A binder at this site had to solve two chemical problems at once. The target, an endonuclease/exonuclease/phosphatase family protein from Thiolapillus sp., presented a helix on which leucines and a tyrosine lay beside glutamates and amides, next to a polar loop. Covering the nonpolar surface risked burying charged and polar groups without partners.

Target sequence: MPNIIQWNVRGLRANFEELRLLCNQYNPQIVAVQECQLRKDKIINLTGFSGLTKSSPGDNATGGVTLYIHKSVLFSEIKLDTDLQAVAVRVS

Starting antibody Fv: VH: QVQLQQSGPRLVRPSQTLSLTCAISGDSISGTPAFYSWIRQSPSRGLEWLGRTDVARRWTNDYAVSVKSRITVNPDTSRNQFTLQLNSVTPEDTALYYCARRLIGNRENIIWGQGTLVTVSS VL: QSALTQPASVSGSPGQSITISCTGTSSEVKNLKFVSWYQQHPDKAPKVLLYEDSKRASGVSSRFSGSKSGNTASLTISGLQAEDQADYHCSSKAGSGTYVFGGGTKLTVL

Gains and losses in binding were estimated by computation, as were all the structures, and nothing was measured in the laboratory. Binder residues are labelled heavy or light and numbered sequentially along each chain, without an antibody numbering scheme. Each variant was compared with its parent, the best design up to that point.

The first variant, light Y51D, gave a large predicted loss. In the starting design, this framework tyrosine hydrogen-bonded to target R10. Aspartate can pair with arginine, but it is much shorter than tyrosine and lacks the ring. The variant could not be placed reliably on the target, so the cause of the loss remained uncertain, and the starting design stayed the parent.

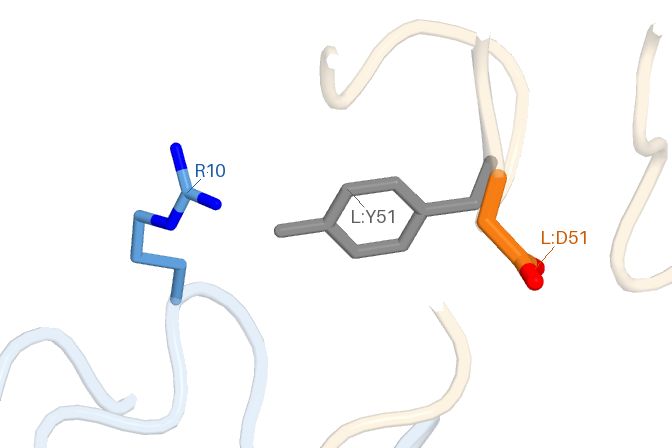
Light Y51D overlaid on the parent's pose near target R10, with the old side chain in gray, the new one in orange and the target in blue. Dashes in these pictures mark polar contacts in a single prediction; the description keeps to bonds found in a majority of the models.

Heavy R58K with light F34Y produced a predicted gain. Heavy position 58, in CDR-H2, made no persistent target contact with either side chain. Light position 34, in CDR-L1, rested against target A14 before and after, and heavy R107 acquired a hydrogen bond to the A14 backbone. Tyrosine kept the ring while adding a hydroxyl that may suit this polar loop, but neither substitution was tested alone. Both were carried forward.

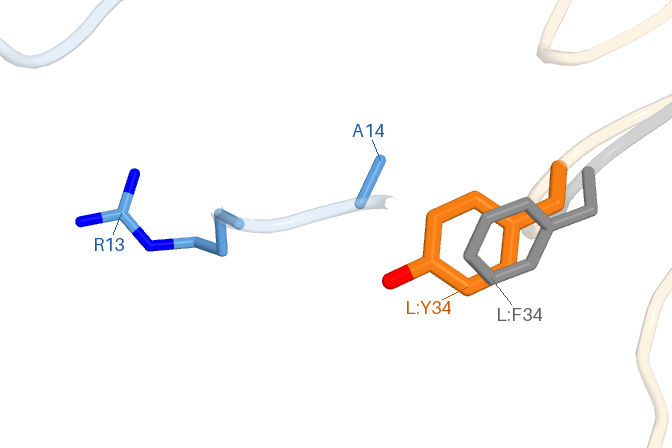
Light F34Y beside target R13 and A14.

A predicted gain also followed from heavy D54F. The CDR-H2 aspartate had made no lasting contact, whereas phenylalanine packed against target L21. Heavy R57 gave up its own contact with that leucine, and heavy F35 gained one with target E18. Replacing a carboxylate with a nonpolar ring probably gave the leucine a better cover from water. This variant became the parent.

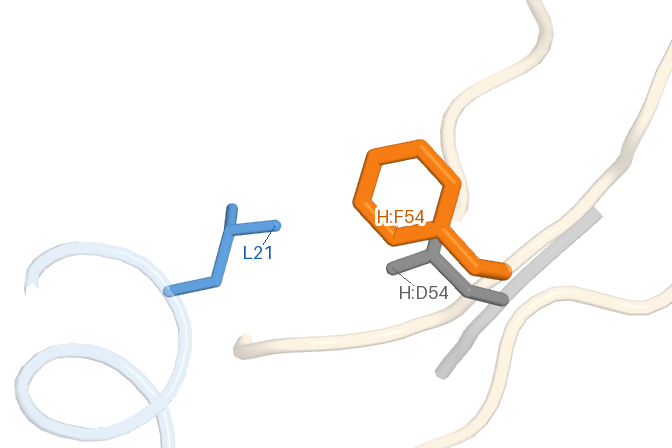
Heavy D54F with target L21.

Combining heavy P33L and heavy W59I yielded a predicted gain. The CDR-H1 proline had touched target L22, Q25 and Y26, while leucine touched only L22. Heavy position 59 had no stable contact in either form. Nearby, heavy F54 reached target Q25, and heavy A56 moved from target L21 to Q25 and Y26. Heavy I104 also left L21, and light E52 lost its hydrogen bond to target N15. The benefit may have come from a better fit of CDR-H2 against the end of the helix, although it could not be assigned to either substitution. Both entered the parent.

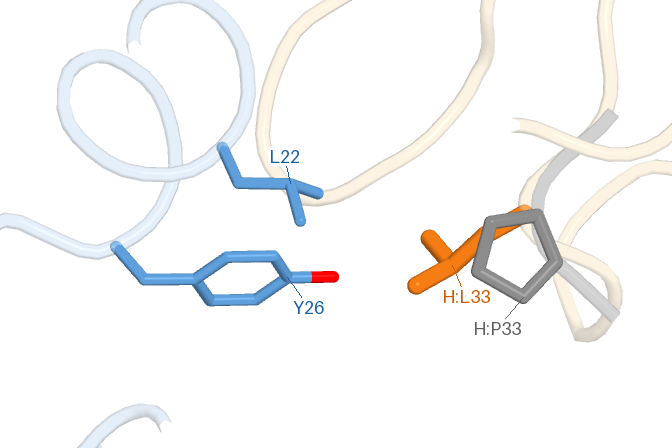
Heavy P33L near target L22 and Y26, with the earlier binder overlaid on the new pose.

Heavy F35V, in CDR-H1, caused a predicted loss. Phenylalanine had lain against target E18 and L21, and valine maintained neither contact. Heavy I104 also exchanged target L22 for W7. Although still nonpolar, valine was probably too short to reach the helix, and the substitution was discarded.

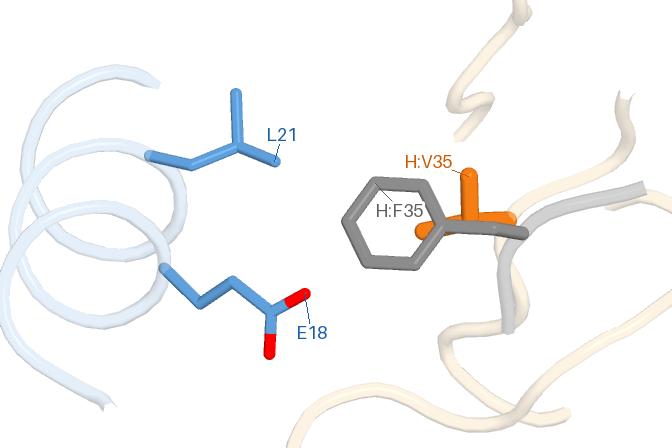
Heavy F35V alongside target E18 and L21.

The variant carrying heavy K58I and heavy R107Y showed a predicted loss. In the parent, heavy K58 now hydrogen-bonded to the backbone of target N24, packed against Q25 and bonded to Q25 through its own backbone. Isoleucine preserved only the last of these. Heavy R107, in CDR-H3, had formed a salt bridge with target E18 and hydrogen bonds to N15 and the A14 backbone, whereas tyrosine offered just a hydrogen bond to E18. Heavy R57 gained a bond to the target Q25 backbone. Either substitution could have been responsible, and neither was kept.

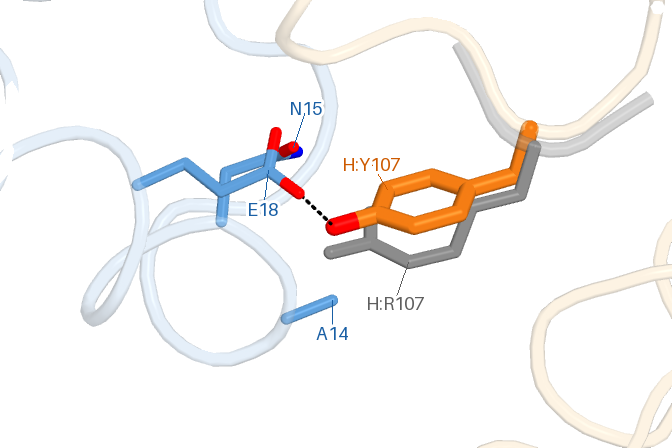
Heavy R107Y with target A14, N15 and E18.

Heavy F54Y together with light Y34N led to a large predicted loss. The new heavy tyrosine kept contact with target L21 but not Q25. Light Y34 had covered target A14 and hydrogen-bonded to the R13 backbone, while asparagine only grazed A14. The binder shifted: heavy F35 left target E18 and heavy A56 left Q25 and Y26, although heavy L33 and R57 found new contacts around Q25. A hydroxyl near the leucine or a missing ring over the loop might each have disturbed the fit. The parent was retained.

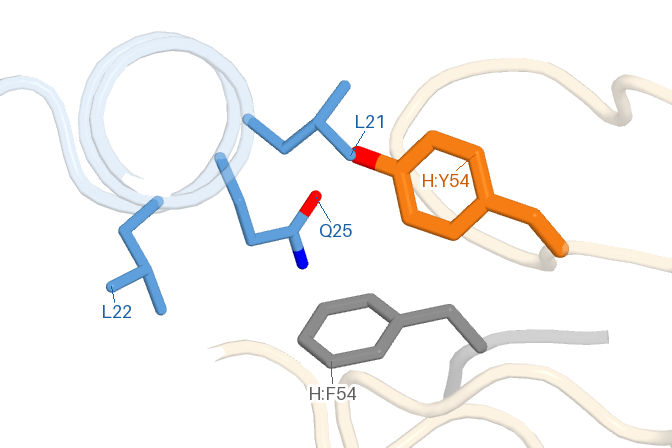
Heavy F54Y near target L21, L22 and Q25.

Predicted binding was essentially unchanged by heavy K58S with heavy R107M. Serine kept the backbone hydrogen bond to target Q25 and added one from its side chain, but lost the lysine's packing and its bond to N24. Methionine preserved none of the arginine's contacts, and heavy F54 lost touch with target Q25. The salt bridge from heavy R107 thus appeared dispensable in this setting, perhaps because heavy R102 also paired with target E18, though compensation by the serine could not be excluded. The pair was not adopted.

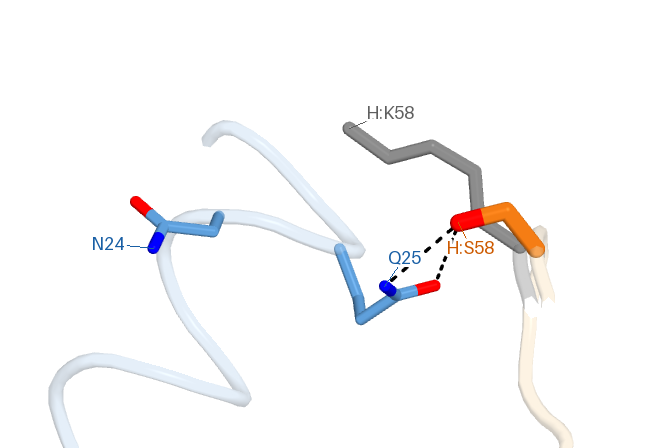
Heavy K58S beside target N24 and Q25.

Heavy R57L was likewise neutral in the prediction. Both side chains lay against target Y26, and the backbone at this CDR-H2 position still hydrogen-bonded to Q25. The positive charge therefore seemed unnecessary, with leucine supplying comparable packing. The parent kept its arginine.

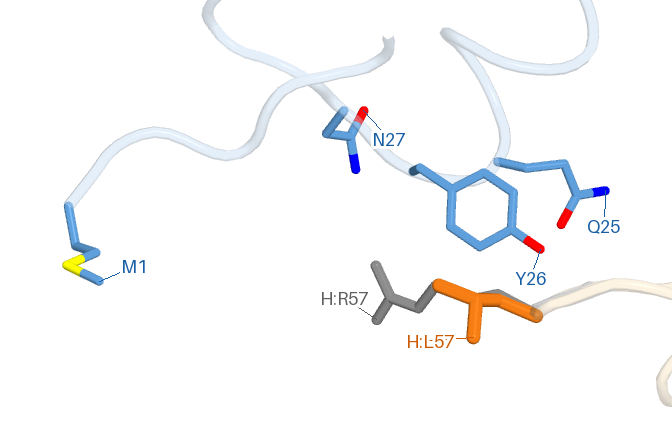
Heavy R57L among target M1, Q25, Y26 and N27.

Pairing heavy G105W with light K93N resulted in a predicted loss. Tryptophan reached target W7, but the backbone hydrogen bond from the CDR-H3 glycine to target E18 disappeared. In CDR-L3, asparagine could not replace the lysine's salt bridge to target E17, and light S96 also lost its bond to that glutamate. Heavy R107 released target N15, while light K55 gained a bond to the R10 backbone. The new contacts apparently did not repay the poorer pairing of the glutamates, although the two substitutions were not separated. Both were dropped.

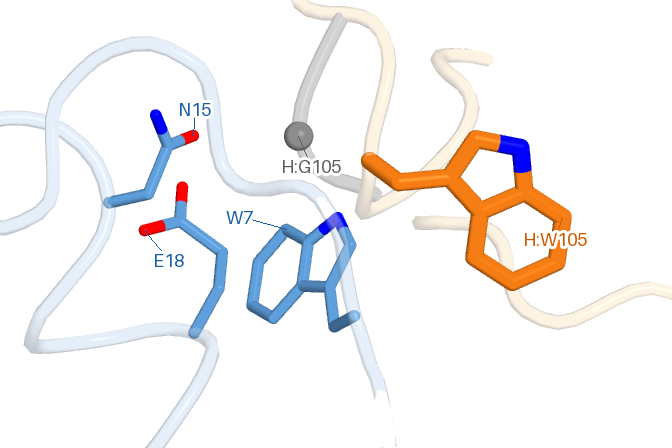
Heavy G105W with target W7, N15 and E18.

For heavy I104N with light Y34S, the predicted loss was large. The CDR-H3 isoleucine had packed against target E18 and L22, whereas asparagine merely brushed these residues and W7. Serine lost the light tyrosine's contacts with target R13 and A14, and heavy F54 moved from target Q25 to L22. Small polar side chains had thinned the packing at both the helix and the loop, a plausible cause of the result. The parent was unchanged.

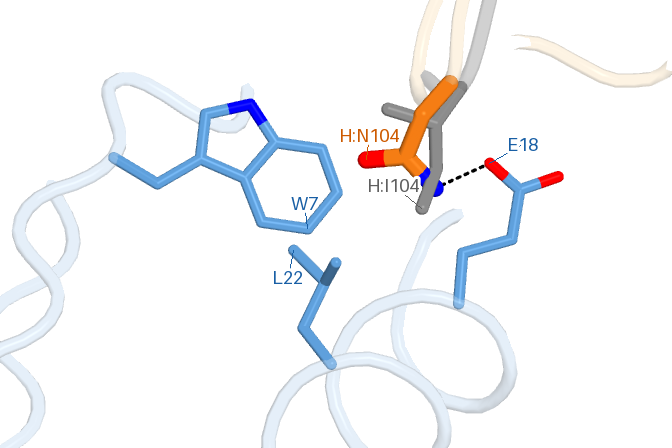
Heavy I104N near target W7, E18 and L22.

Heavy F54S on its own brought a large predicted loss. Serine still touched target L21 but no longer reached Q25, and the binder changed position. Heavy L33 and F35 picked up contacts along the helix, but heavy A56 and R57 both left target Y26, and heavy K58 lost its backbone bond to Q25. This suggested that the phenyl ring helped to seat the whole CDR-H2 loop as well as covering the leucine. Phenylalanine was retained.

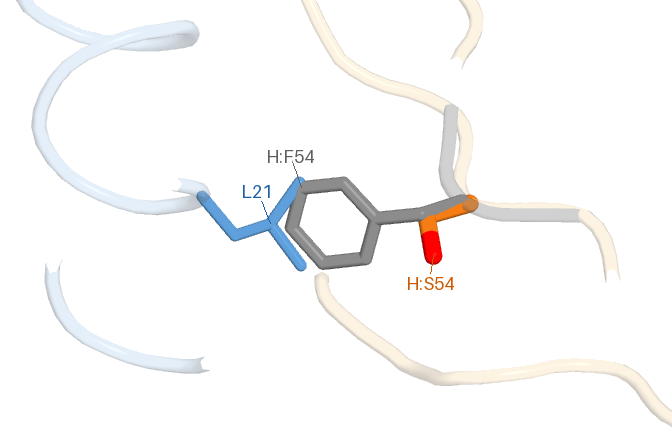
Heavy F54S at target L21, with the parent overlaid on the variant's pose.

Light S96R and light G97Q together made little predicted difference. The serine and the glycine backbone had each hydrogen-bonded to target E17, and neither replacement held a steady contact. These CDR-L3 bonds seemed to contribute little, possibly because light K93 still provided a countercharge for the glutamate. The substitutions were not carried forward.

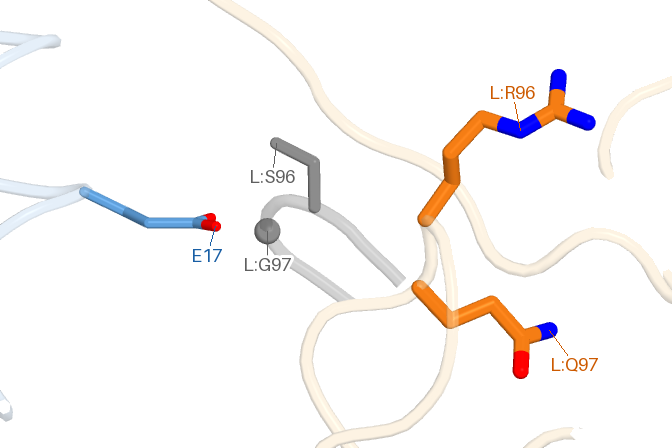
Light S96R and light G97Q beside target E17.

Heavy I104Y combined with light Y34D incurred a large predicted loss. The heavy tyrosine kept the packing against target E18 and L22, added W7 and hydrogen-bonded to the E18 backbone. The light aspartate, however, lost the contacts with target R13 and A14. Removal of the light-chain ring was the more visible defect, but the bulkier heavy residue may also have fitted poorly despite its added contacts. The variant was set aside.

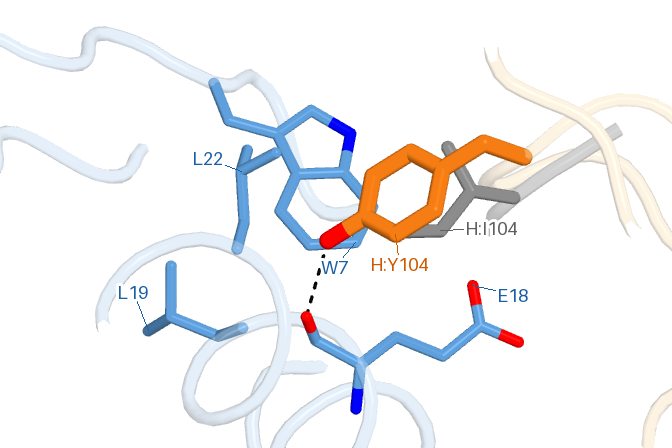
Heavy I104Y among target W7, E18, L19 and L22.

With heavy L33F and heavy I104T, there was again a large predicted loss. Phenylalanine kept target L22 and added Y26, while threonine kept E18 but traded L22 for W7. Light Y34 was intact here, which strengthened the suspicion that heavy I104 mattered in its own right. Crowding by the new phenylalanine remained an alternative explanation, and neither substitution was kept.

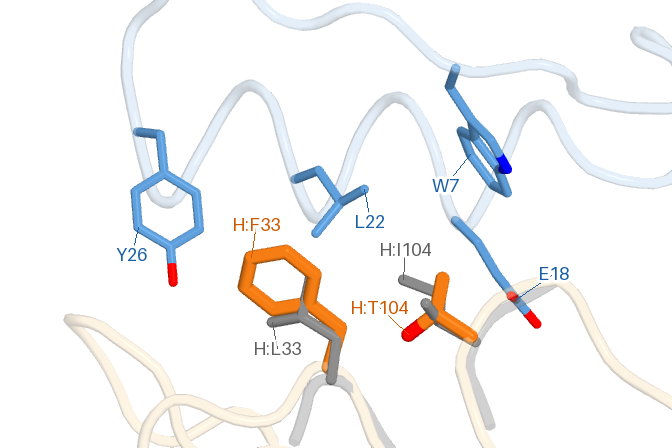
Heavy I104T and heavy L33F with target W7, E18, L22 and Y26.

Heavy A56H plus light G95R registered a predicted loss. Alanine had fitted against target Q25 and Y26, whereas histidine packed against and hydrogen-bonded to Y26 alone. Heavy T60 lost its bond to target Q25, and heavy I104 moved from L22 to W7. The light glycine had only skimmed target E17, and arginine formed no lasting contact despite its complementary charge. Histidine may have been too large for its place, but an effect of the arginine was also possible. The parent stood.

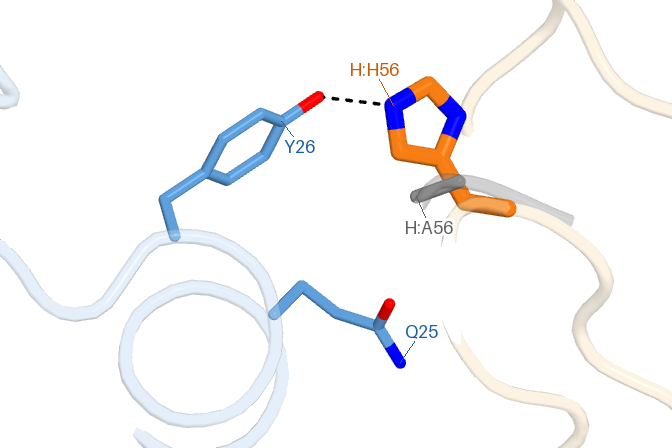
Heavy A56H next to target Q25 and Y26.

Heavy R57W left predicted binding about level with the parent. Like arginine and leucine, tryptophan rested on target Y26 and preserved the backbone hydrogen bond to Q25, while heavy F54 added a contact with L22. The tolerance of such different side chains suggested that this position needed only its backbone and some packing surface. The substitution was not adopted.

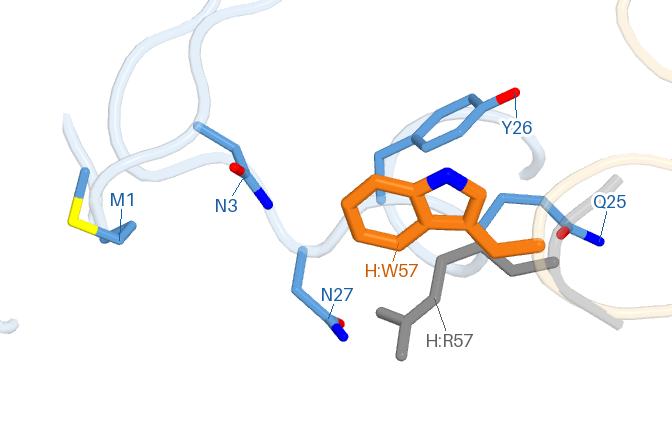
Heavy R57W among target M1, N3, Q25, Y26 and N27.

The best design overall carried heavy P33L, D54F, R58K and W59I together with light F34Y. It showed a large predicted gain over the starting Fv, and its interface was modelled with confidence.

Final sequence: VH: QVQLQQSGPRLVRPSQTLSLTCAISGDSISGTLAFYSWIRQSPSRGLEWLGRTFVARKITNDYAVSVKSRITVNPDTSRNQFTLQLNSVTPEDTALYYCARRLIGNRENIIWGQGTLVTVSS VL: QSALTQPASVSGSPGQSITISCTGTSSEVKNLKYVSWYQQHPDKAPKVLLYEDSKRASGVSSRFSGSKSGNTASLTISGLQAEDQADYHCSSKAGSGTYVFGGGTKLTVL

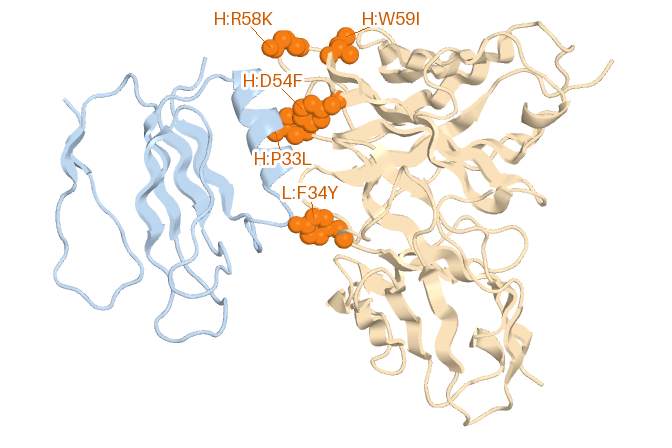
The final complex, with the target in pale blue, the binder in pale orange and the side chains that differ from the start as orange spheres.

Taken together, the predictions favored nonpolar cover for target L21 and L22, with polar partners for the groups around them. The clearest preferences, each supported by a single substitution, were for phenylalanine at heavy positions 54 and 35, over target L21. Paired substitutions pointed less directly to aliphatic side chains at heavy 33 and 104 against target L22, a small residue at heavy 56 beside target Q25 and Y26, and tyrosine at light 34 over target R13 and A14. In the favored arrangement, heavy R102 and the backbone of heavy G105 met target E18, light K93 met target E17, and the CDR-H2 backbone bonded to target Q25.

Heavy 57 and light 96 and 97 tolerated the replacements tried, while heavy 58 and 107 accepted serine with methionine but not isoleucine with tyrosine. The predictions disfavored replacing the rings at heavy 35, heavy 54 or light 51 with short side chains, as well as every variant that removed light Y34 or heavy I104. Variants that reached target W7 or added contact with Y26 through a bulkier side chain showed no predicted gain, so the computed preference was for a close fit on the helix leucines with both glutamates still paired.